# Designing an antibody against a ferredoxin surface

The target, a ferredoxin from Thermoanaerobacteraceae, poses a problem of mixed chemistry. The site combines helices, strands and loops, with acidic, basic and hydrophobic side chains close together. A binder must fit this surface while compensating any polar groups it takes out of water.

Target sequence: MHIKVDISLCSNCRACLLACSMKNFETYNPKLSLMDIRETDSIYTDVVTCIQCKNAACIRVCPSNAIKRNNGVVKIDKEKCIGCGICTEYCPQGVVRLISKKAFKCELCEGNPACVQVCSTGAISYQP

Starting antibody Fv: VH: EVQLQQSGAELVRPGASVKLSCTTSGFTFTRVIMHWVKQRPEQGLEWIGRLRTWDRDIKYDPKFQGKATITVDTSSNTAYLHLSSLTSEDTAVYYCDGPRRGTPIDYWGPGTSVTVSS VL: DIVMTQSPSSLTVTTGEKVTMTCKSSQSYPEDDDKIPLLTWYQQKPGQSPKLLIYWASDRHSGVPDRFTGSGSGTDFTLSISGVQAEDLAVYYCQNEQSTPHTFGAGTKLELK

Structure prediction before any mutation:
Amino acid sequence: MHIKVDISLCSNCRACLLACSMKNFETYNPKLSLMDIRETDSIYTDVVTCIQCKNAACIRVCPSNAIKRNNGVVKIDKEKCIGCGICTEYCPQGVVRLISKKAFKCELCEGNPACVQVCSTGAISYQP
Amino acid sequence: EVQLQQSGAELVRPGASVKLSCTTSGFTFTRVIMHWVKQRPEQGLEWIGRLRTWDRDIKYDPKFQGKATITVDTSSNTAYLHLSSLTSEDTAVYYCDGPRRGTPIDYWGPGTSVTVSS
Amino acid sequence: DIVMTQSPSSLTVTTGEKVTMTCKSSQSYPEDDDKIPLLTWYQQKPGQSPKLLIYWASDRHSGVPDRFTGSGSGTDFTLSISGVQAEDLAVYYCQNEQSTPHTFGAGTKLELK
């Protein structure tokens, strides 16, 4: 299970960032999105989020065992997370974030991804 | 293919400053952590610091605070190491190391030789 | 700061021998069975940049021959080379990645007869 992005279909509307931040943090703030839009030179767009890696580095490096796979989804237990930030260094997509001394990443919105629901072009899809 | 190109050798006087560059290709520059490493002649490796390219977060070894400054230009896929107030102890080869992380894919530049002489 | 102490400082061996070198950390790495020590080994051949050899104490980097084995826990880590070959002439460095600064050991120089 993971989010797939086809950048060739992306309209750059950025609705996905707002939907993600609202779903996960109850606020419309793209800077709190767990989906990241990366631009090089204003011409190149790359849209990245957690791909639920099969051999997840974030699980392997977490010193407090806060990161575990549950039903194919890599989840972070905020109660066990000590805020060390090691997982942010080892994520191959660079999409694990440290917010208020806790680690956050896309966890597929309980199987109902808000970013997929708002993407009008179908650039963002859910691969079960 | 991944490549890290580093700027050419520098011969500089004590007290001067130098800016070393590391230009990358063959990977998505906004998804990496760039490290800088010093190696004095006939000696081991010293970690200077690292830059996360996606949020520009930087950490240094405390002994290089005030000596080294790491910067980045994402439009040119280039990381920089600025060394100030040079002394003979700064004579070394300086490497950039730009891995894709996660499964450590690790690529080192060829190094830039800096010689500080009076 | 974590000090990484490598021994021996040099080794001289013949092709086909097994070699073992150690890296001791001044602070203990996590020893739980489900935790990974963030300890890295590099190989630096004469006149070349370092190359990643072993990461997470025991995982071989892509393309690294099976004769290289990393192991260890706590404060004691080992790099072993079974059946040393001529191309293994290098200095081997360990590096702490568990915490910043990411300090290196002083290196172990492998020489061949």
């Amino acid at each position: 299970m993971h989010i797939k992005v086809d950048i060739s279909l992306c309209s750059n509307c950025r609705a996905c960032l707002l939907a993600c931040s609202m779903k996960n943090f109850e606020t419309y703030n793209p800077k709190l999105s767990l989906m990241d839009i990366r631009e090089t030179d204003s011409i190149y767009t790359d849209v990245v989020t957690c791909i639920q890696c099969k051999n997840a580095a974030c699980i392997r490096v977490c010193p407090s065992n806060a990161i575990k796979r549950n039903n194919g989804v890599v989840k972070i237990d905020k109660e066990k997370c000590i805020g060390c930030g090691i997982c942010t260094e080892y994520c191959p997509q660079g999409v694990v974030r440290l917010i208020s001394k806790k680690a956050f990443k896309c966890e597929l919105c309980e199987g109902n991804p808000a970013c997929v629901q708002v993407c009008s072009t179908g650039a963002i899809s859910y691969q079960p | 293919e991944v490549q890290l190109q580093q700027s050419g050798a520098e011969l500089v006087r004590p007290g001067a400053s130098v800016k070393l560059s590391c230009t990358t290709s063959g990977f998505t520059f906004t998804r990496v952590i760039m490290h800088w490493v010093k190696q004095r002649p006939e000696q081991g490796l010293e970690w200077i610091g690292r830059l996360r390219t996606w949020d520009r977060d930087i950490k240094y070894d405390p002994k290089f605070q005030g000596k080294a400054t790491i910067t980045v230009d994402t439009s040119s896929n280039t990381a920089y190491l600025h060394l100030s107030s040079l002394t003979s102890e700064d004579t070394a080869v300086y490497y950039c190391d730009g891995p894709r992380r996660g499964t450590p894919i690790d690529y080192w530049g060829p190094g830039t030789s800096v010689t500080v002489s009076s | 700061d974590i000090v990484m102490t490598q021994s021996p400082s040099s080794l001289t061996v013949t092709t086909g021998e097994k070699v073992t070198m150690t890296c001791k950390s001044s602070q203990s790495y996590p020893e739980d069975d489900d935790k990974i020590p963030l300890l890295t080994w590099y190989q630096q051949k004469p006149g070349q940049s370092p190359k990643l050899l072993i990461y997470w104490a025991s995982d071989r980097h892509s393309g690294v021959p099976d004769r290289f084995t990393g192991s260890g826990s706590g404060t004691d880590f080992t790099l072993s080379i079974s059946g040393v070959q001529a191309e293994d002439l290098a200095v081997y460095y360990c590096q702490n990645e568990q915490s910043t600064p990411h300090t290196f050991g002083a290196g172990t120089k492998l020489e061949l007869k």

Numbering is sequential along each chain. Antibody residues are labelled VH or VL, and all others belong to the target. Every structure and binding outcome here is computed, not measured. Each design is compared with the reference, the best design so far. The first reference is the starting Fv, for which no binding pose is predicted with confidence.

## 1. VH T103S and D106T

With VH T103S and D106T, the predicted grip on the target is tighter than before. A pose emerges in which VH Ser103, in CDR-H3, grazes Glu89 and Tyr90, while VH Thr106 makes no lasting contact. These slight contacts do not explain the gain, and neither mutation can be credited alone. Both enter the reference.

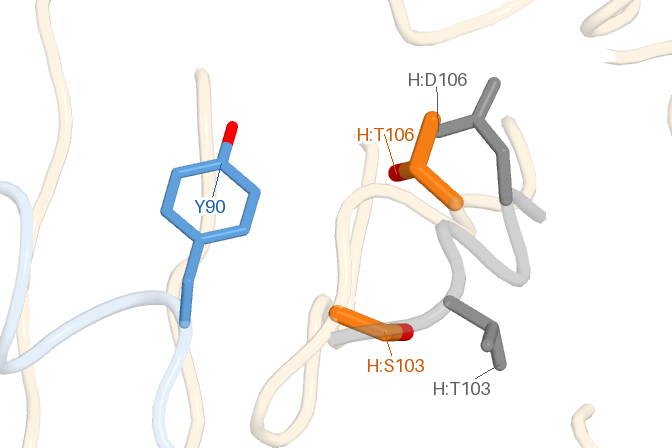
VH T103S and D106T near Tyr90, with the old binder overlaid on the new pose, old side chains gray, new ones orange and target residues blue. Each close-up shows one of several predicted models, with close polar atoms joined by dashes; some don't hold up in repeat predictions, and the text doesn't count them.

## 2. VH G102L and VL D34S

Taken together, VH G102L and VL D34S appear to disfavor binding strongly in the model. In the reference, VH Gly102 brushes Glu89 through Pro92, and VL Asp34, in CDR-L1, brushes Ile59 and Arg60. The variant has no reliable pose. Leucine may crowd a space that suits glycine, but the lost negative charge near Arg60 could also matter. Neither mutation is kept.

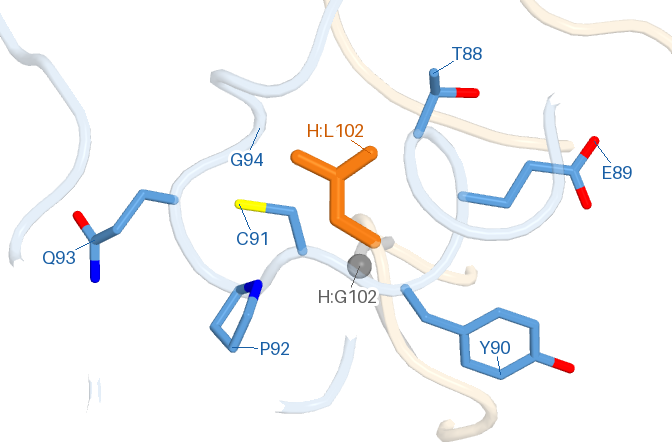
VH G102L beside target residues Thr88 through Gly94.

## 3. VL I36Q

What VL I36Q does is sharply reduce predicted binding. VL Ile36 packs against Arg60, and their backbones share a hydrogen bond. Glutamine could make the same backbone bond, yet no convincing pose remains, which suggests that the hydrophobic side chain matters. The reference stands.

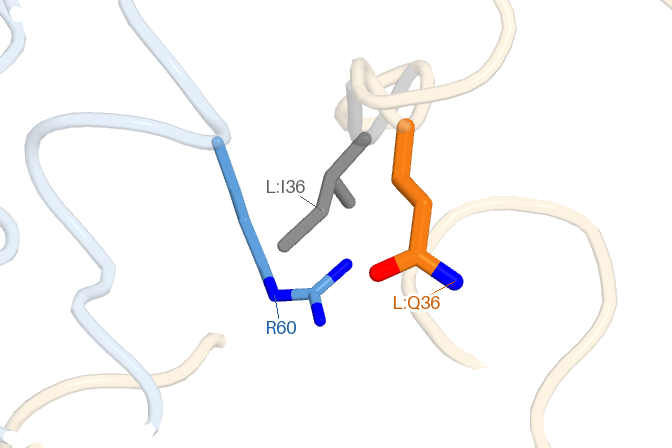
VL I36Q beside Arg60.

## 4. VH R50N and G102R

With VH R50N and G102R, predicted binding goes far down, and the pose becomes uncertain. Asparagine cannot reproduce the salt bridge from VH Arg50, in CDR-H2, to Glu89. Meanwhile, a long side chain replaces VH Gly102 close to the target. Either could be responsible, and both are dropped.

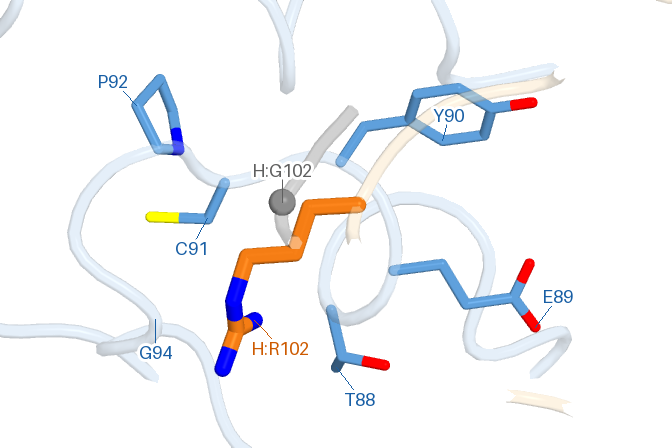
VH G102R near Thr88 through Pro92 and Gly94.

## 5. VH R31Q

In this model, VH R31Q leaves the antibody much worse at binding. VH Arg31, in CDR-H1, hydrogen-bonds to the backbone of Thr88 and Gly94 and rests against Gly94. Glutamine is shorter and neutral, so it may hold those backbone oxygens less well. No dependable pose survives, and arginine stays.

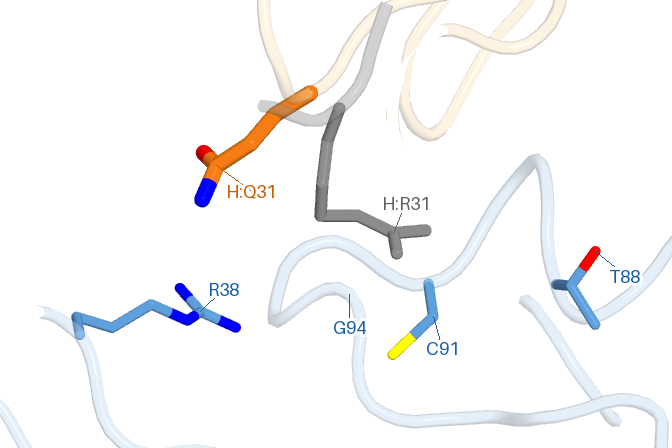
VH R31Q overlaid on the reference pose, near Arg38, Thr88, Cys91 and Gly94.

## 6. VH P104E and VL P30Q

The variant with VH P104E and VL P30Q shows a predicted loss in affinity and has no clear pose. In the reference, VH Pro104 lies against Tyr90, whereas VL Pro30 has no persistent contact. Putting a charge beside the aromatic ring may be costly, though removing either proline could also loosen its loop. The reference is unchanged.

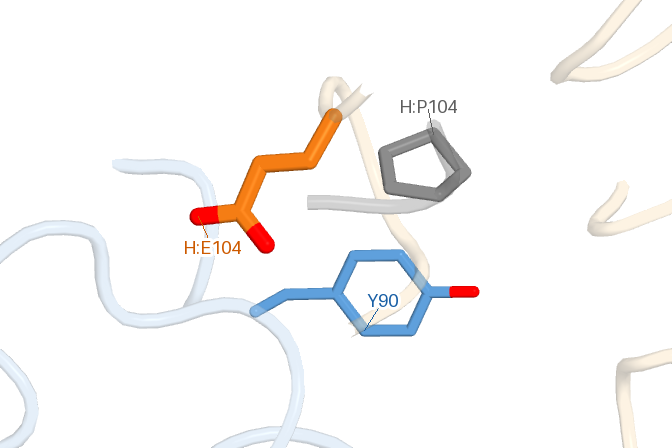
VH P104E overlaid on the reference pose, beside Tyr90.

## 7. VL L38F

The VL L38F variant's modelled grip is far looser than before. VL Leu38, in CDR-L1, nestles against a hydrophobic patch formed by Val61, Ile86 and Tyr90. Phenylalanine is hydrophobic too, but the model cannot place the variant confidently, perhaps because the rigid ring is too large here. Leucine is retained.

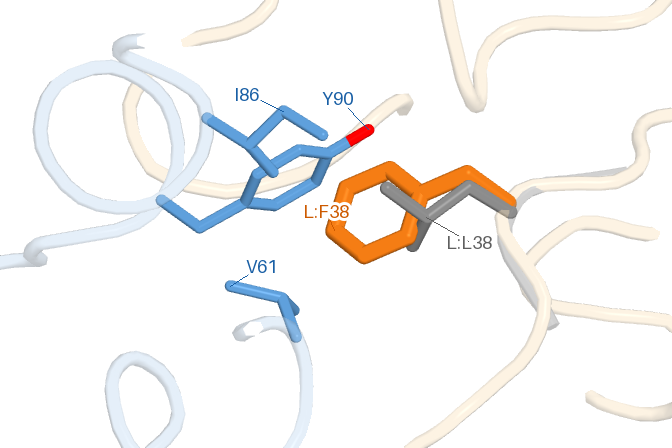
VL L38F overlaid on the reference pose, near Val61, Ile86 and Tyr90.

## 8. VH P99R

Taken on its own, VH P99R is predicted to favor binding strongly. VH Pro99, in CDR-H3, has no stable contact, while arginine forms a salt bridge with Glu89 and both hydrogen-bonds to and packs against Tyr90. Its length and charge seem to let one side chain serve both residues.

Nearby, VH Pro104 leaves Tyr90, and VH Arg101 gains backbone hydrogen bonds to Thr88 and Gly94 along with packing on Gly94. This design becomes the reference.

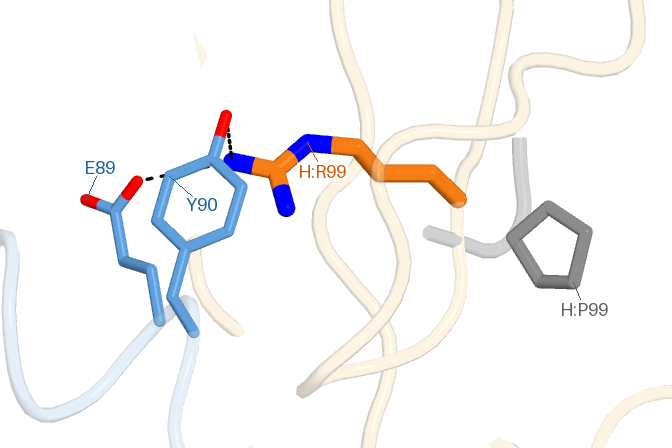
VH P99R beside Glu89 and Tyr90.

## 9. VH R99K and VL L38P

What VH R99K and VL L38P do is greatly reduce expected binding. Both new residues only skim Tyr90, and VH Lys99 makes no salt bridge to Glu89 despite keeping the charge. VL Lys35 loses its bond to the Cys62 backbone and VL Ile36 its packing on Val61. A new salt bridge from VH Arg31 to Asp36 does not compensate. The two mutations' effects cannot be separated, and neither is adopted.

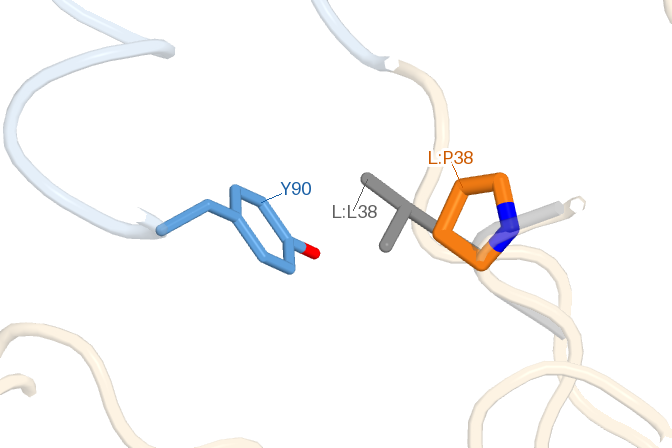
VL L38P beside Tyr90, with the old binder overlaid on the new pose.

## 10. VH I33Y

With VH I33Y, computed binding drops steeply. VH Ile33, in CDR-H1, packs against Glu89, and tyrosine leaves no trustworthy pose. The larger ring may crowd the arginines that meet this glutamate. Isoleucine remains.

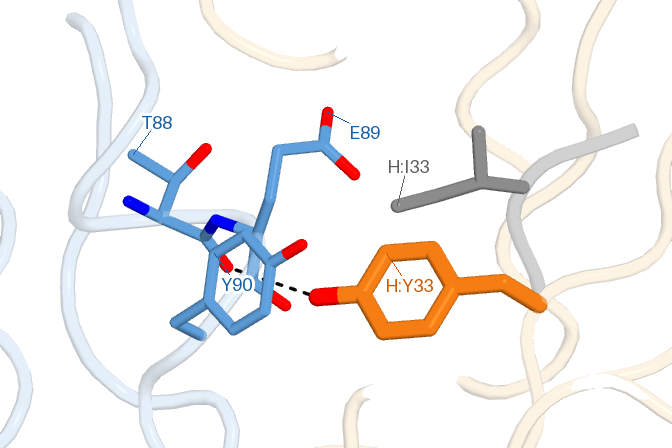
VH I33Y near Thr88, Glu89 and Tyr90.

## 11. VH W54Y

In this model, VH W54Y leaves the antibody better at binding. VH Trp54, in CDR-H2, simply packs against Thr88 and Glu89. Tyrosine keeps the Thr88 packing and adds hydrogen bonds to its side chain and to the backbone of both residues. A hydroxyl-bearing ring seems to suit this polar edge, and the mutation joins the reference.

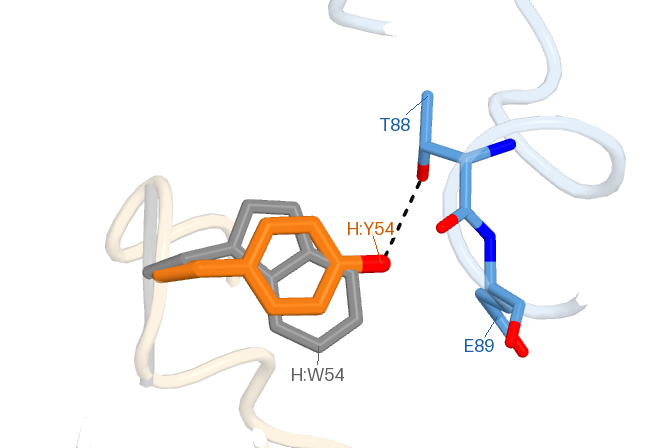
VH W54Y beside Thr88 and Glu89.

## 12. VH R101K

Variant VH R101K shows a loss in predicted affinity. VH Arg101 hydrogen-bonds to the backbone of Thr88, Gly94 and Val96. Lysine packs against Thr88 and Gly94 but keeps only the Gly94 bond, probably because its compact amino group cannot span what arginine's broad guanidinium does. VH Arg50 and VH Tyr54 also lose their bonds to Glu89, although VH Arg52 gains one to the Cys84 backbone. Arginine is kept.

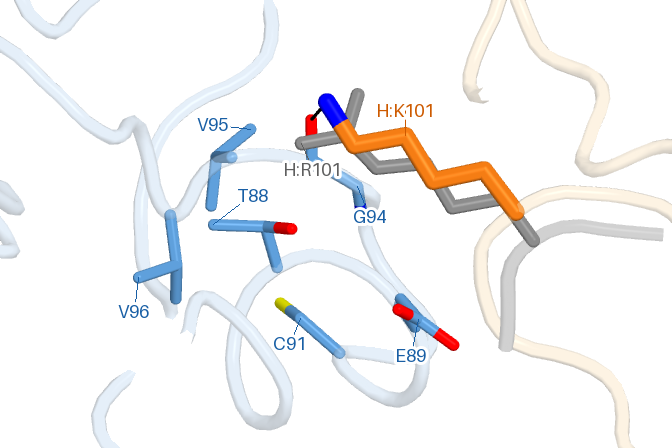
VH R101K near Thr88, Glu89 and Gly94 through Val96.

## 13. VH R50N and VL L38M

With VH R50N and VL L38M, the predicted grip is much looser. VH Asn50 has no sustained contact, so a salt bridge to Glu89 disappears. VL Met38 still meets Val61 and Tyr90, but other contacts lapse: VL Lys35 with Cys62, VL Ile36 with Val61, and VL Trp56 with Tyr90. The missing salt bridge is a plausible cause, though methionine may also disturb its neighbors. Both mutations are discarded.

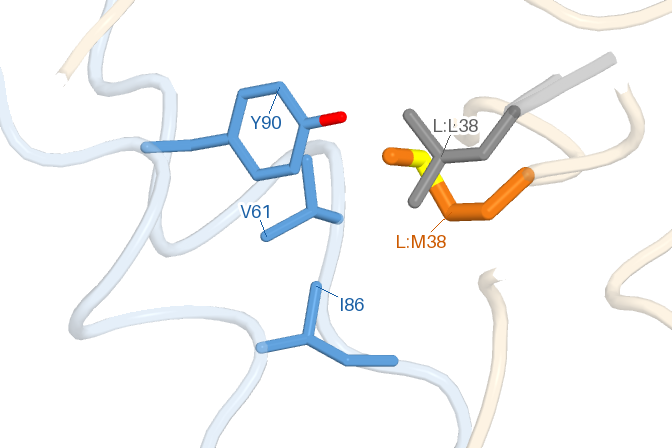
VL L38M near Val61, Ile86 and Tyr90.

## 14. VL I36L

Taken on its own, VL I36L appears roughly binding-neutral in the model. Leucine preserves the backbone hydrogen bond with Arg60 and the packing against Arg60 and Val61. Compared with the earlier glutamine, this suggests that hydrophobic character matters more than exact branching. With no clear gain, the reference keeps isoleucine.

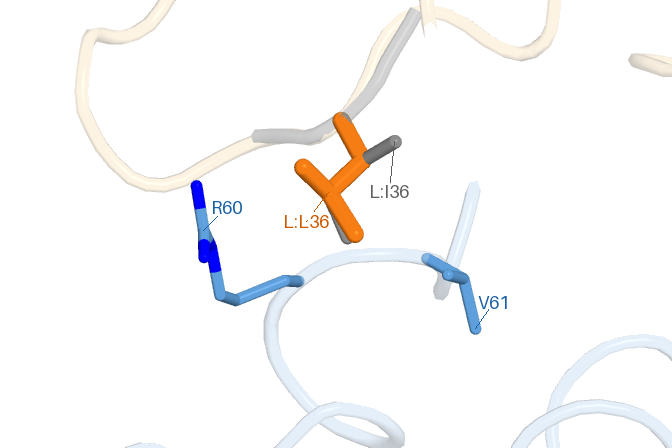
VL I36L beside Arg60 and Val61.

## 15. VH R99L and VL K35G

What VH R99L and VL K35G do is cut predicted binding severely, leaving no credible pose. Leucine cannot form the salt bridge that VH Arg99 makes with Glu89. Glycine removes the VL Lys35 side chain, which hydrogen-bonds to Asn65 and the backbone of Ile59 and Cys62 while lying against Arg60. Either loss might suffice, and neither mutation goes forward.

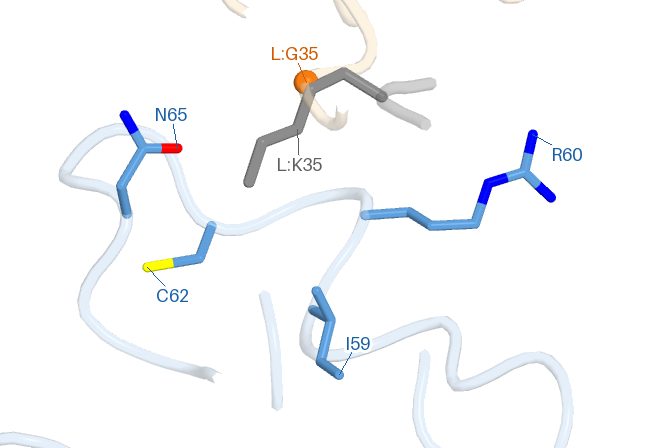
VL K35G near Ile59, Arg60, Cys62 and Asn65.

## 16. VH R101Y

With VH R101Y, modelled binding goes down sharply. Tyrosine packs against Thr88 and Glu89 but makes none of arginine's backbone hydrogen bonds. VH Tyr54 also loses its Thr88 packing and its bonds to the Thr88 side chain and Glu89 backbone. New contacts from VH Arg52 to Thr88 and VH Tyr54 to Arg97 do not make up for this. Together with the lysine result, this suggests that the position needs several hydrogen-bond donors. The reference holds.

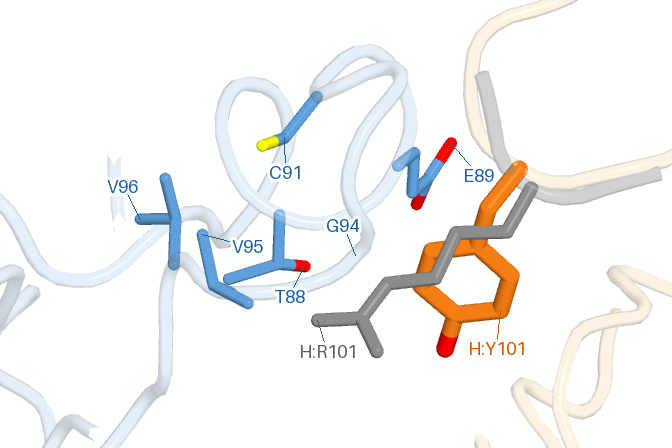
VH R101Y near Thr88, Glu89 and Gly94 through Val96.

## 17. VH R99A

In this model, VH R99A leaves the antibody far worse at binding. Alanine gives up both the Glu89 salt bridge and the Tyr90 packing. Contacts also lapse between VH Tyr54 and Glu89, VL Lys35 and Cys62, and VL Ile36 and Val61. The earlier gain at this position therefore seems to come from arginine itself, beyond merely removing proline. Alanine is not adopted.

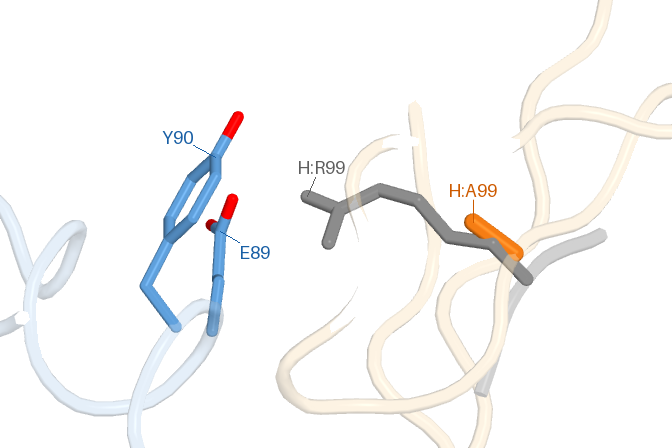
VH R99A beside Glu89 and Tyr90.

## What this target wants from a binder

The best design overall is design 11, carrying VH W54Y, P99R, T103S and D106T. It has a confidently modelled interface and is predicted to bind far better than the starting Fv.

Final sequence: VH: EVQLQQSGAELVRPGASVKLSCTTSGFTFTRVIMHWVKQRPEQGLEWIGRLRTYDRDIKYDPKFQGKATITVDTSSNTAYLHLSSLTSEDTAVYYCDGRRRGSPITYWGPGTSVTVSS VL: DIVMTQSPSSLTVTTGEKVTMTCKSSQSYPEDDDKIPLLTWYQQKPGQSPKLLIYWASDRHSGVPDRFTGSGSGTDFTLSISGVQAEDLAVYYCQNEQSTPHTFGAGTKLELK

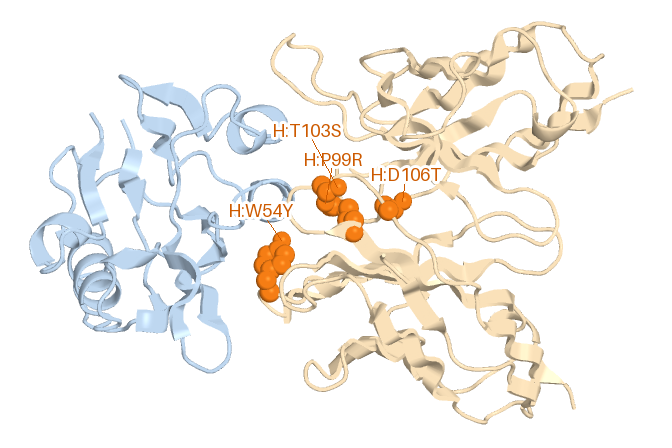
The final complex, with the target pale blue, the binder pale orange and side chains that differ from the start as orange spheres.

The predictions favor surrounding Glu89 with arginines at VH 50, 52 and 99, with compact VH Ile33 alongside. The evidence is strongest for VH Arg99, which also covers Tyr90. The backbone from Thr88 to Val96 favors hydrogen-bond partners, especially VH Arg101 and VH Tyr54, and VH Gly102 adds a backbone bond to Glu89. VH Arg31 matters in the early pose but ends up near the like-charged Arg38, so its final contribution is uncertain.

Around Arg60, Val61 and Tyr90, the predictions favor medium-sized aliphatic side chains: isoleucine or leucine at VL 36 and leucine at VL 38. VL Trp56 adds packing on Tyr90, while VL Asp34 and VL Lys35 supply hydrogen bonds.

The predictions argue against aromatic rings at VH 33, VH 101 and VL 38, glutamine at VL 36, and shortening VH Arg99. Even lysine falls short at VH 101. Replacing VH Arg50, VH Gly102 or VL Lys35 also looks risky, although each changes only alongside another mutation.